# Editing a nanobody against a Lactiplantibacillus barstar-domain protein

The target was a barstar (barnase inhibitor) domain-containing protein from Lactiplantibacillus.

Target sequence: MKKNTISYVDKVELVSLKERLNDLNYFVVTIPGKKICTFRQYLNFMGKKFKMPDYAGFAAYSDWMTDLSWIPNQKIAVIINEYGRFMNKKPKLKSLIMDSFEDDILPFWEKDVVQFMVGGKPRIFEVYIVK

Starting nanobody, numbered sequentially along the chain: DVQLVESGGGSVQAGGSLRLSCAASGKTYGLLKMGWFRQAPGKEREGVAAGGTASGNTYYADSVKGRFTVSLDNAENTVYLQMNSLKPEDTALYYCAALNFGPRDDGSGRSYIYWGQGTQVTVSS

Predicted starting complex, target first:
């Protein structure tokens, strides 16, 4: 099975999920889906939460999401609350974001990092979708 | 699709220098990282040096730190490897590589790594 996945979680399980992630020393970013309506809002939110030096565009965001050298945690989780409201009027851009996690970011940290990033170590990177 | 064209390999005596270059062309708008790998006969391919196209961060194998410098020219989509103080153990086929988050045309290209043909570097004692 793939180690780095996108998973669905019921809202009633969210408290126990966050407690488990904290106990396991995850770096956790919680996206308030109902407050993120535009691509710019997404990039600004993620850039600030991940403390990226530059998040003006998707290329910079993508490069930094596959670097994260300033974040020491071996395990990373992104939680998307109110997923139905998250970017709901921008479905192509919502798909771009989710495809980037599924096809680019998660596989990079699972395996590609050791091939391309010298001295790079795999990380656990999980995405949780909450409705 | 991305094409990588390498140049600059050759033979040199220990202590000498070489400069490799690699130009990327094609659908380069998703080009995220570029770098250099090498493979000596009978050994596995290993990373040498790489850099992020947007971040400008560079990464080096411990064996080459202080001797090799990777640099990127984003305007030309070109990565360079300046190799100084070369040692016989640096002898290898050097490959340019690019990590691209471009179009997923072939169904496998979500985090696709493109490779050049390789250029031989030979360091004699």
């Amino acid at each position: 099975m793939k180690k780095n996945t996108i998973s669905y979680v019921d809202k009633v399980e969210l408290v126990s999920l966050k407690e488990r992630l904290n106990d396991l020393n995850y770096f956790v970013v919680t996206i308030p889906g109902k407050k993120i309506c535009t691509f710019r809002q997404y990039l600004n939110f993620m850039g600030k939460k991940f403390k990226m030096p530059d998040y003006a565009g998707f290329a910079a965001y993508s490069d930094w999401m596959t670097d994260l050298s300033w974040i020491p945690n071996q395990k990373i989780a992104v939680i998307i609350n109110e997923y139905g409201r998250f970017m709901n009027k921008k479905p192509k851009l919502k798909s771009l974001i989710m495809d980037s996690f599924e096809d680019d970011i998660l596989p990079f940290w699972e395996k590609d990092v050791v091939q391309f990033m010298v001295g790079g170590k795999p990380r656990i990177f999980e995405v949780y979708i909450v409705k | 699709d991305v094409q990588l064209v390498e140049s600059g390999g050759g033979s040199v005596q220990a202590g000498g220098s070489l400069r490799l270059s690699c130009a990327a062309s094609g659908k380069t708008y998703g080009l995220l990282k570029m770098g250099w790998f090498r493979q000596a006969p009978g050994k596995e391919r290993e990373g040498v040096a790489a850099g992020g196209t947007a971040s400008g961060n560079t990464y080096y194998a411990d064996s080459v730190k202080g001797r090799f410098t990777v640099s990127l020219d984003n305007a030309e989509n070109t990565v360079y490897l300046q190799m100084n103080s070369l040692k016989p153990e640096d002898t290898a086929l050097y490959y340019c590589a690019a990590l691209n988050f471009g179009p997923r045309d072939d169904g496998s290209g979500r985090s696709y790594i493109y490779w050049g043909q390789g250029t031989q570097v030979t360091v004699s004692s």

Nothing was measured in the lab: every structure and every effect described here came from computational prediction.

## Trial 1: N57Q

Introduced into this binder, N57Q was a predicted improvement. In CDR2, N57 had rested against the target's W64 and hydrogen-bonded to its D67. The longer glutamine kept the W64 contact but gave up the bond, which was evidently dispensable. Farther off, the binder's R110 no longer sat near the target's K111, which may have eased some repulsion. N57Q became the baseline.

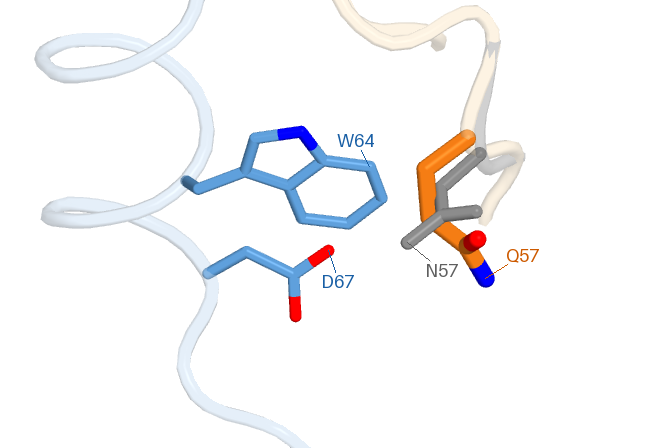
N57Q beside target W64 and D67, with the old side chain in gray, the new one in orange and target residues in blue. Here and below, any dashes link polar atoms that lie close in one sampled model; the text counts only contacts that most of the models share.

## Trial 2: S55R/I113A

By the model's reckoning, S55R/I113A was a much weaker binder than the baseline, with no reliable binding pose. S55 in CDR2 had bonded to target D63 through both backbone and hydroxyl, and I113 in CDR3 had leaned on target F116. Arginine may have been too bulky, or alanine too small, but the two effects could not be separated.

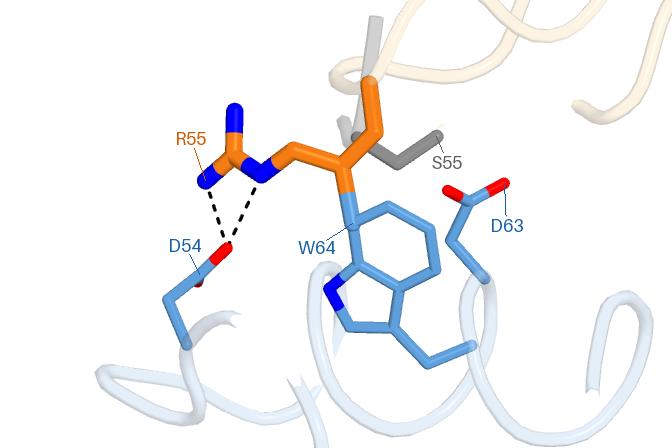
S55R with target D54, D63 and W64.

## Trial 3: A50F/F101K

Between the baseline and A50F/F101K, the better predicted binder was the baseline, by a wide margin. The model could not place the variant with confidence. A50 in CDR2 had only grazed target F116, while F101 in CDR3 had lain against target T66 and D104. Either crowding from the new ring or loss of the old one could have been responsible.

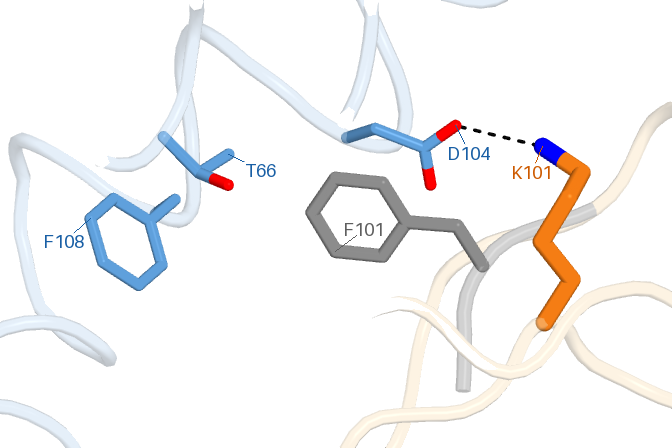
F101K with target T66, D104 and F108.

## Trial 4: G52K

The G52K change seemed to hurt predicted binding badly, leaving no convincing pose. G52 had just brushed target D63, at the start of the CDR2 stretch whose backbone bonded to that aspartate. A lysine near an acid looks attractive, but there was probably no room for it, or the loop needed glycine's flexibility.

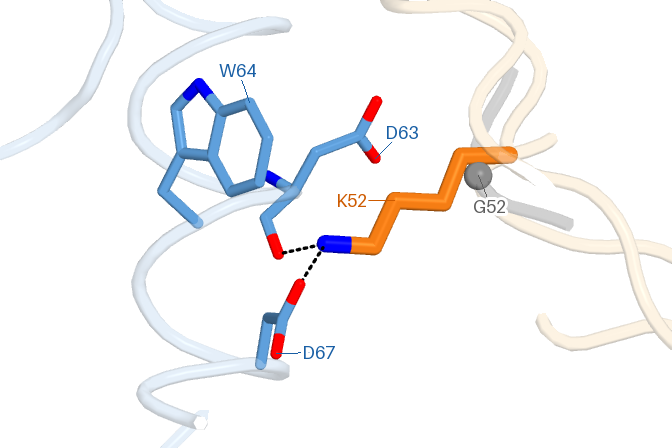
G52K with target D63, W64 and D67.

## Trial 5: L32N

On a quick pass, L32N seemed to help modelled binding. The CDR1 leucine had pressed against target S62 and D63, whereas asparagine only skimmed those two, A59 and T66. Meanwhile the binder's K33 gained contact with target F108, and its S111 formed a backbone hydrogen bond with target D103. A compact polar group probably suited this polar patch and let the other loops settle. L32N was carried forward.

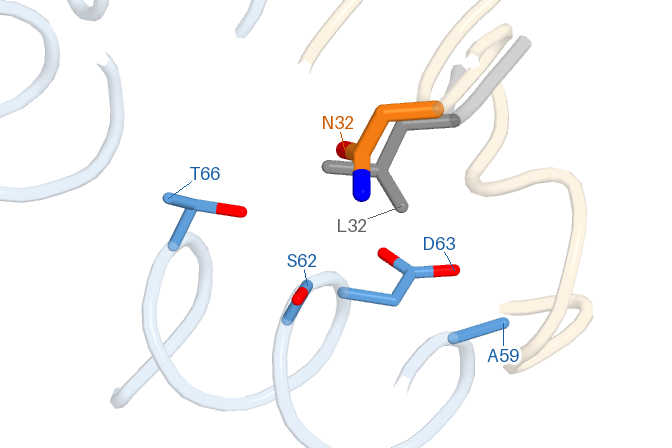
L32N with target A59, S62, D63 and T66.

## Trial 6: Y59D

For Y59D, predicted binding was sharply down. This tyrosine at the end of CDR2 had hydrogen-bonded to target D67 and lain against D67 and M117. Aspartate lost those contacts and instead met target V118, bonding to its backbone. The binder's T53 and S111 also lost bonds to target D63 and D103. The likely cost was trading a long aromatic donor for a short acid near another acid.

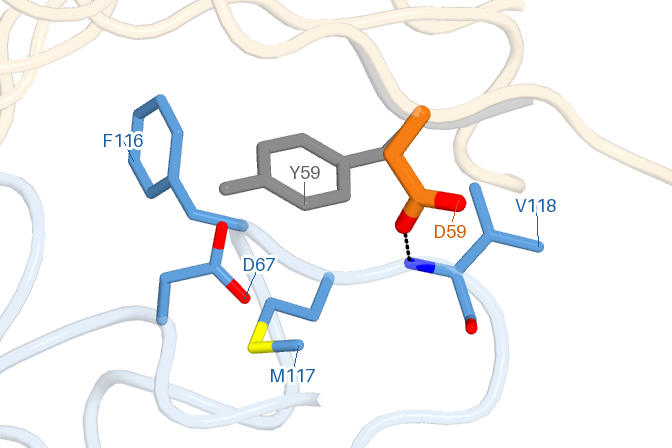
Y59D with target D67, F116, M117 and V118.

## Trial 7: F101R

F101R was a major setback for predicted binding, and no dependable pose emerged. The phenylalanine had covered target T66, D104 and F108. Arginine might have paired with D104, but this lone edit suggested that the site valued a nonpolar ring over a complementary charge.

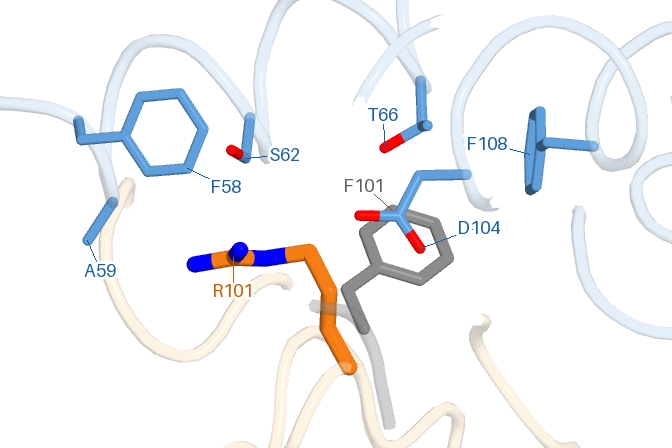
F101R with target F58, A59, S62, T66, D104 and F108.

## Trial 8: Q57P/L99G

The model rated Q57P/L99G far weaker than the baseline and could not settle on a pose. Q57 had contacted target W64, and L99 in CDR3 had nestled against target F108 and F116. Proline could have distorted CDR2, while glycine removed a hydrophobic side chain altogether. Either might have been enough.

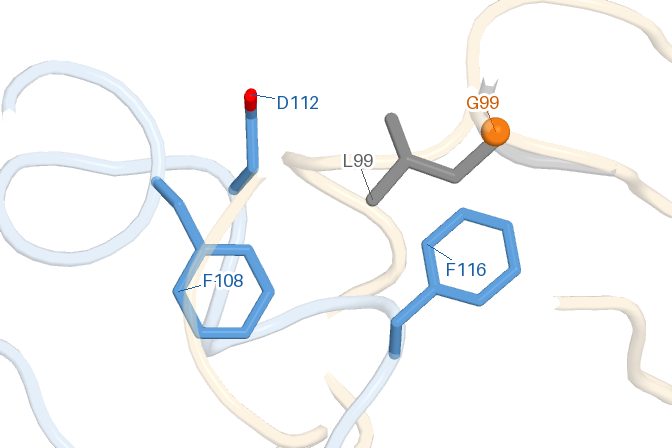
L99G, with the variant laid onto the earlier design's pose, beside target F108, D112 and F116.

## Trial 9: N32H

Of the baseline and N32H, the baseline was predicted to bind better. Histidine made firmer contact than asparagine, pressing on target S62 and D63 and bonding to T66. The binder's S111 and I113 also picked up target D112 and Q115. However, its K33 stopped packing against T66, and its T53 lost the backbone bond to D63. Like leucine, histidine may have filled this spot at its neighbours' expense.

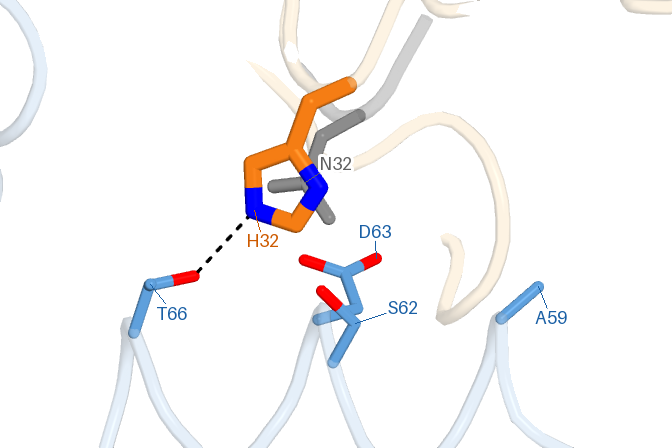
N32H with target A59, S62, D63 and T66.

## Trial 10: T53V/S55N

The T53V/S55N change seemed to help predicted binding. Both CDR2 positions kept their backbone bonds to target D63, and N55 still lay against D63 and W64, though serine's side-chain bond was gone. The binder's N32 now bonded to D63, while its K33 exchanged a salt bridge with D63 for a bond to the backbone of target T66. This rearrangement may explain the gain, although neither edit could be credited alone. Both joined the baseline.

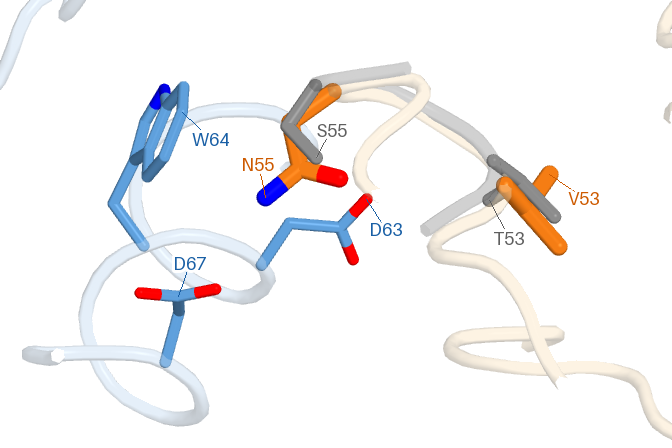
S55N and T53V with target D63, W64 and D67.

## Trial 11: K33Q/I113Y

At first pass, K33Q/I113Y seemed very damaging to modelled binding, with no trustworthy pose. K33 in CDR1 had bonded to both the side chain and backbone of target T66 while lying against F108 and F116. Glutamine lacks its charge and some of its reach. Tyrosine, replacing I113, may also have crowded target F116, so the cause stayed ambiguous.

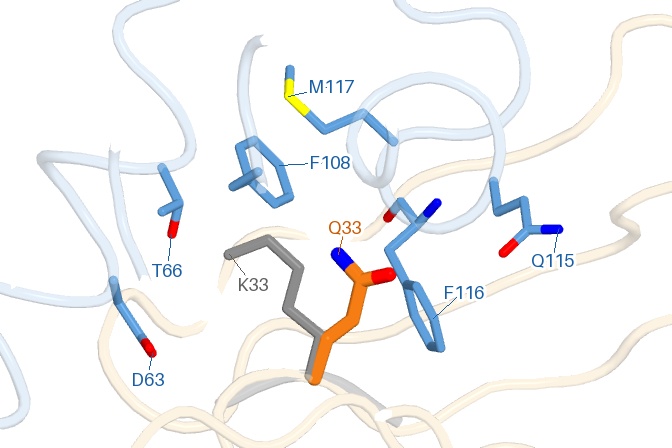
K33Q, with the variant laid onto the earlier design's pose, beside target D63, T66, F108, Q115, F116 and M117.

## Trial 12: S108E

The call for S108E was that predicted binding stayed about flat. Neither serine nor glutamate at this CDR3 position made a consistent contact with the target, so the added charge presumably faced solvent. The baseline kept its serine.

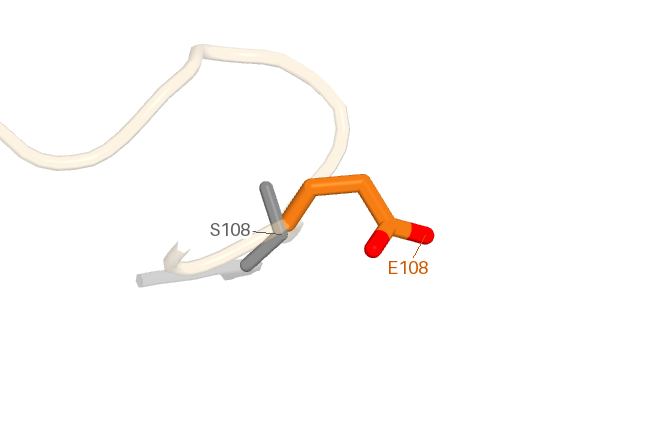
S108E, with no target residue close enough to be drawn.

## Trial 13: N55S/F101W

Introduced together, N55S/F101W was a large predicted setback. Serine restored its side-chain bond to target D63, and the binder's K33 regained its salt bridge. But K33 lost its bond to the target's T66 backbone, and the binder's N32 lost its bonds to D63 and T66. Tryptophan kept phenylalanine's contacts and added target S62 and I105. The larger ring may have displaced CDR1, or the serine may have undone the earlier rearrangement.

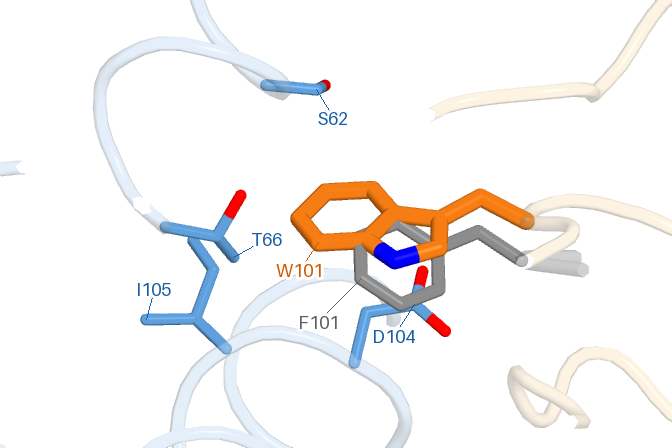
F101W with target S62, T66, D104 and I105.

## Trial 14: L99P/F101I

By the model's estimate, L99P/F101I bound far more weakly than the baseline, and its placement was uncertain. The pair altered both the leucine against target F108 and F116 and the ring against target T66 and D104. Both replacements were nonpolar, so shape or a proline-distorted CDR3 was the likelier problem.

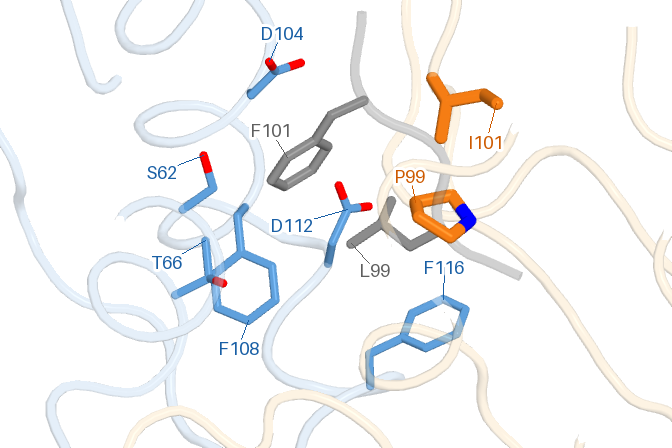
L99P and F101I, with the variant laid onto the earlier design's pose, beside target S62, T66, D104, F108, D112 and F116.

## Trial 15: Y59D

Between Y59D and the updated baseline, the prediction strongly favored the baseline. Aspartate again bonded to the backbone of target V118 and abandoned D67 and M117. This time no bonds were lost elsewhere, which pointed to the tyrosine's own contacts as the important ones.

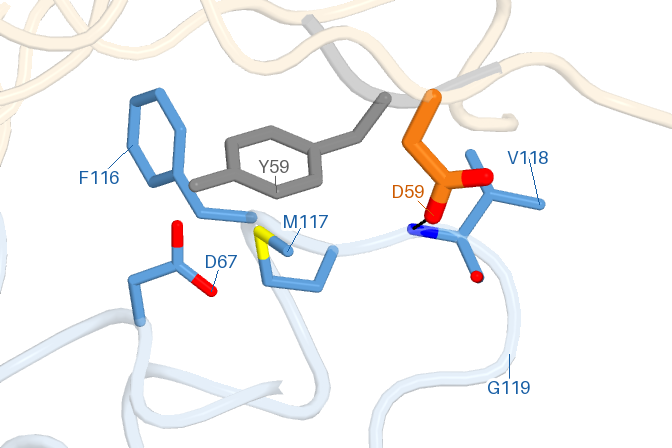
Y59D with target D67, F116, M117, V118 and G119.

## Trial 16: L99V

The L99V change seemed to hurt predicted binding severely. Valine still touched target F116 but no longer reached F108. The binder's A97 also came away from F116, and its K33 lost the bond to the target's T66 backbone. Leucine's extra length apparently let it span both rings, consistent with the glycine and proline variants.

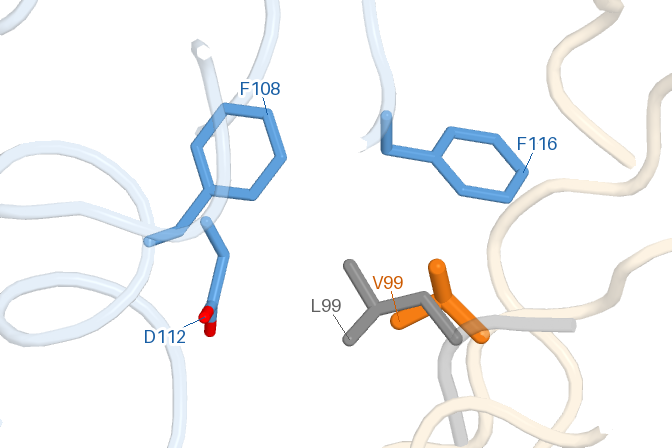
L99V with target F108, D112 and F116.

## Trial 17: F101I/S111G

A quick look at F101I/S111G showed much poorer modelled binding. Isoleucine kept contact with target D104 but lost T66. Glycine gave up both of serine's bonds to the target's D103 backbone and only brushed D103 and D104. The binder's R110 moved against D104 without making up the loss. Either edit could have loosened CDR3.

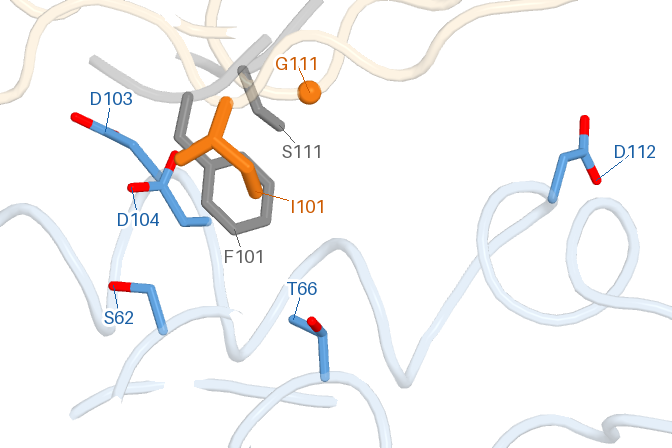
S111G and F101I with target S62, T66, D103, D104 and D112.

## The final design and what the target wants

The best design was the baseline from trial 10, carrying L32N/T53V/S55N/N57Q. It had a confidently modelled interface and was predicted to bind far better than the start.

Final sequence: DVQLVESGGGSVQAGGSLRLSCAASGKTYGLNKMGWFRQAPGKEREGVAAGGVANGQTYYADSVKGRFTVSLDNAENTVYLQMNSLKPEDTALYYCAALNFGPRDDGSGRSYIYWGQGTQVTVSS

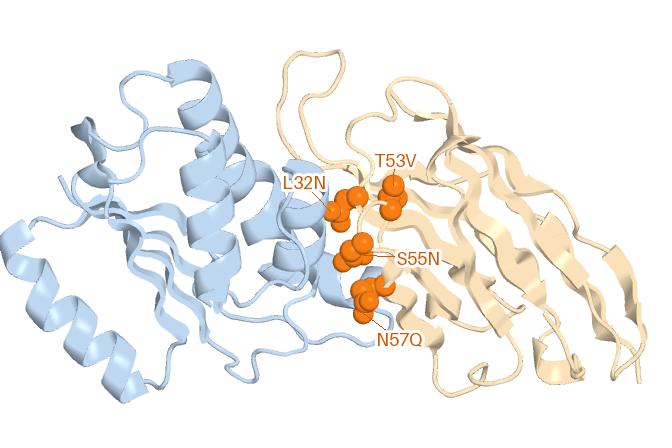
The whole final complex, with the target in pale blue, the binder in pale orange and the side chains that differ from the start as orange spheres.

The predictions favored close nonpolar cover of the target's F108 and F116. The binder's L99 and the aliphatic part of K33 reached both rings, while F37, A50, A97 and I113 surrounded F116. Nearby, binder position 101 did best as phenylalanine, against target T66 and D104, and S111 held the target's D103 backbone.

Along the target's D63 to D67 stretch, the predictions favored well-placed hydrogen bonds. The backbone of binder residues 53 to 55 gripped D63, a compact asparagine at 32 bonded to D63 and T66, and K33 also held T66. N55 and Q57 lay against target W64, and Y59 linked target D67 to M117 and V118.

The clearest things to avoid, each predicted from a single edit, were lysine at binder position 52, aspartate at 59, valine at 99, arginine at 101 and, less severely, histidine at 32. Edits at 33, 50, 111 and 113 fared poorly only in pairs, so their individual importance remained uncertain. Despite the target's many acidic residues, no variant that added lysine or arginine was favored, and extra contacts were no guarantee of a predicted gain.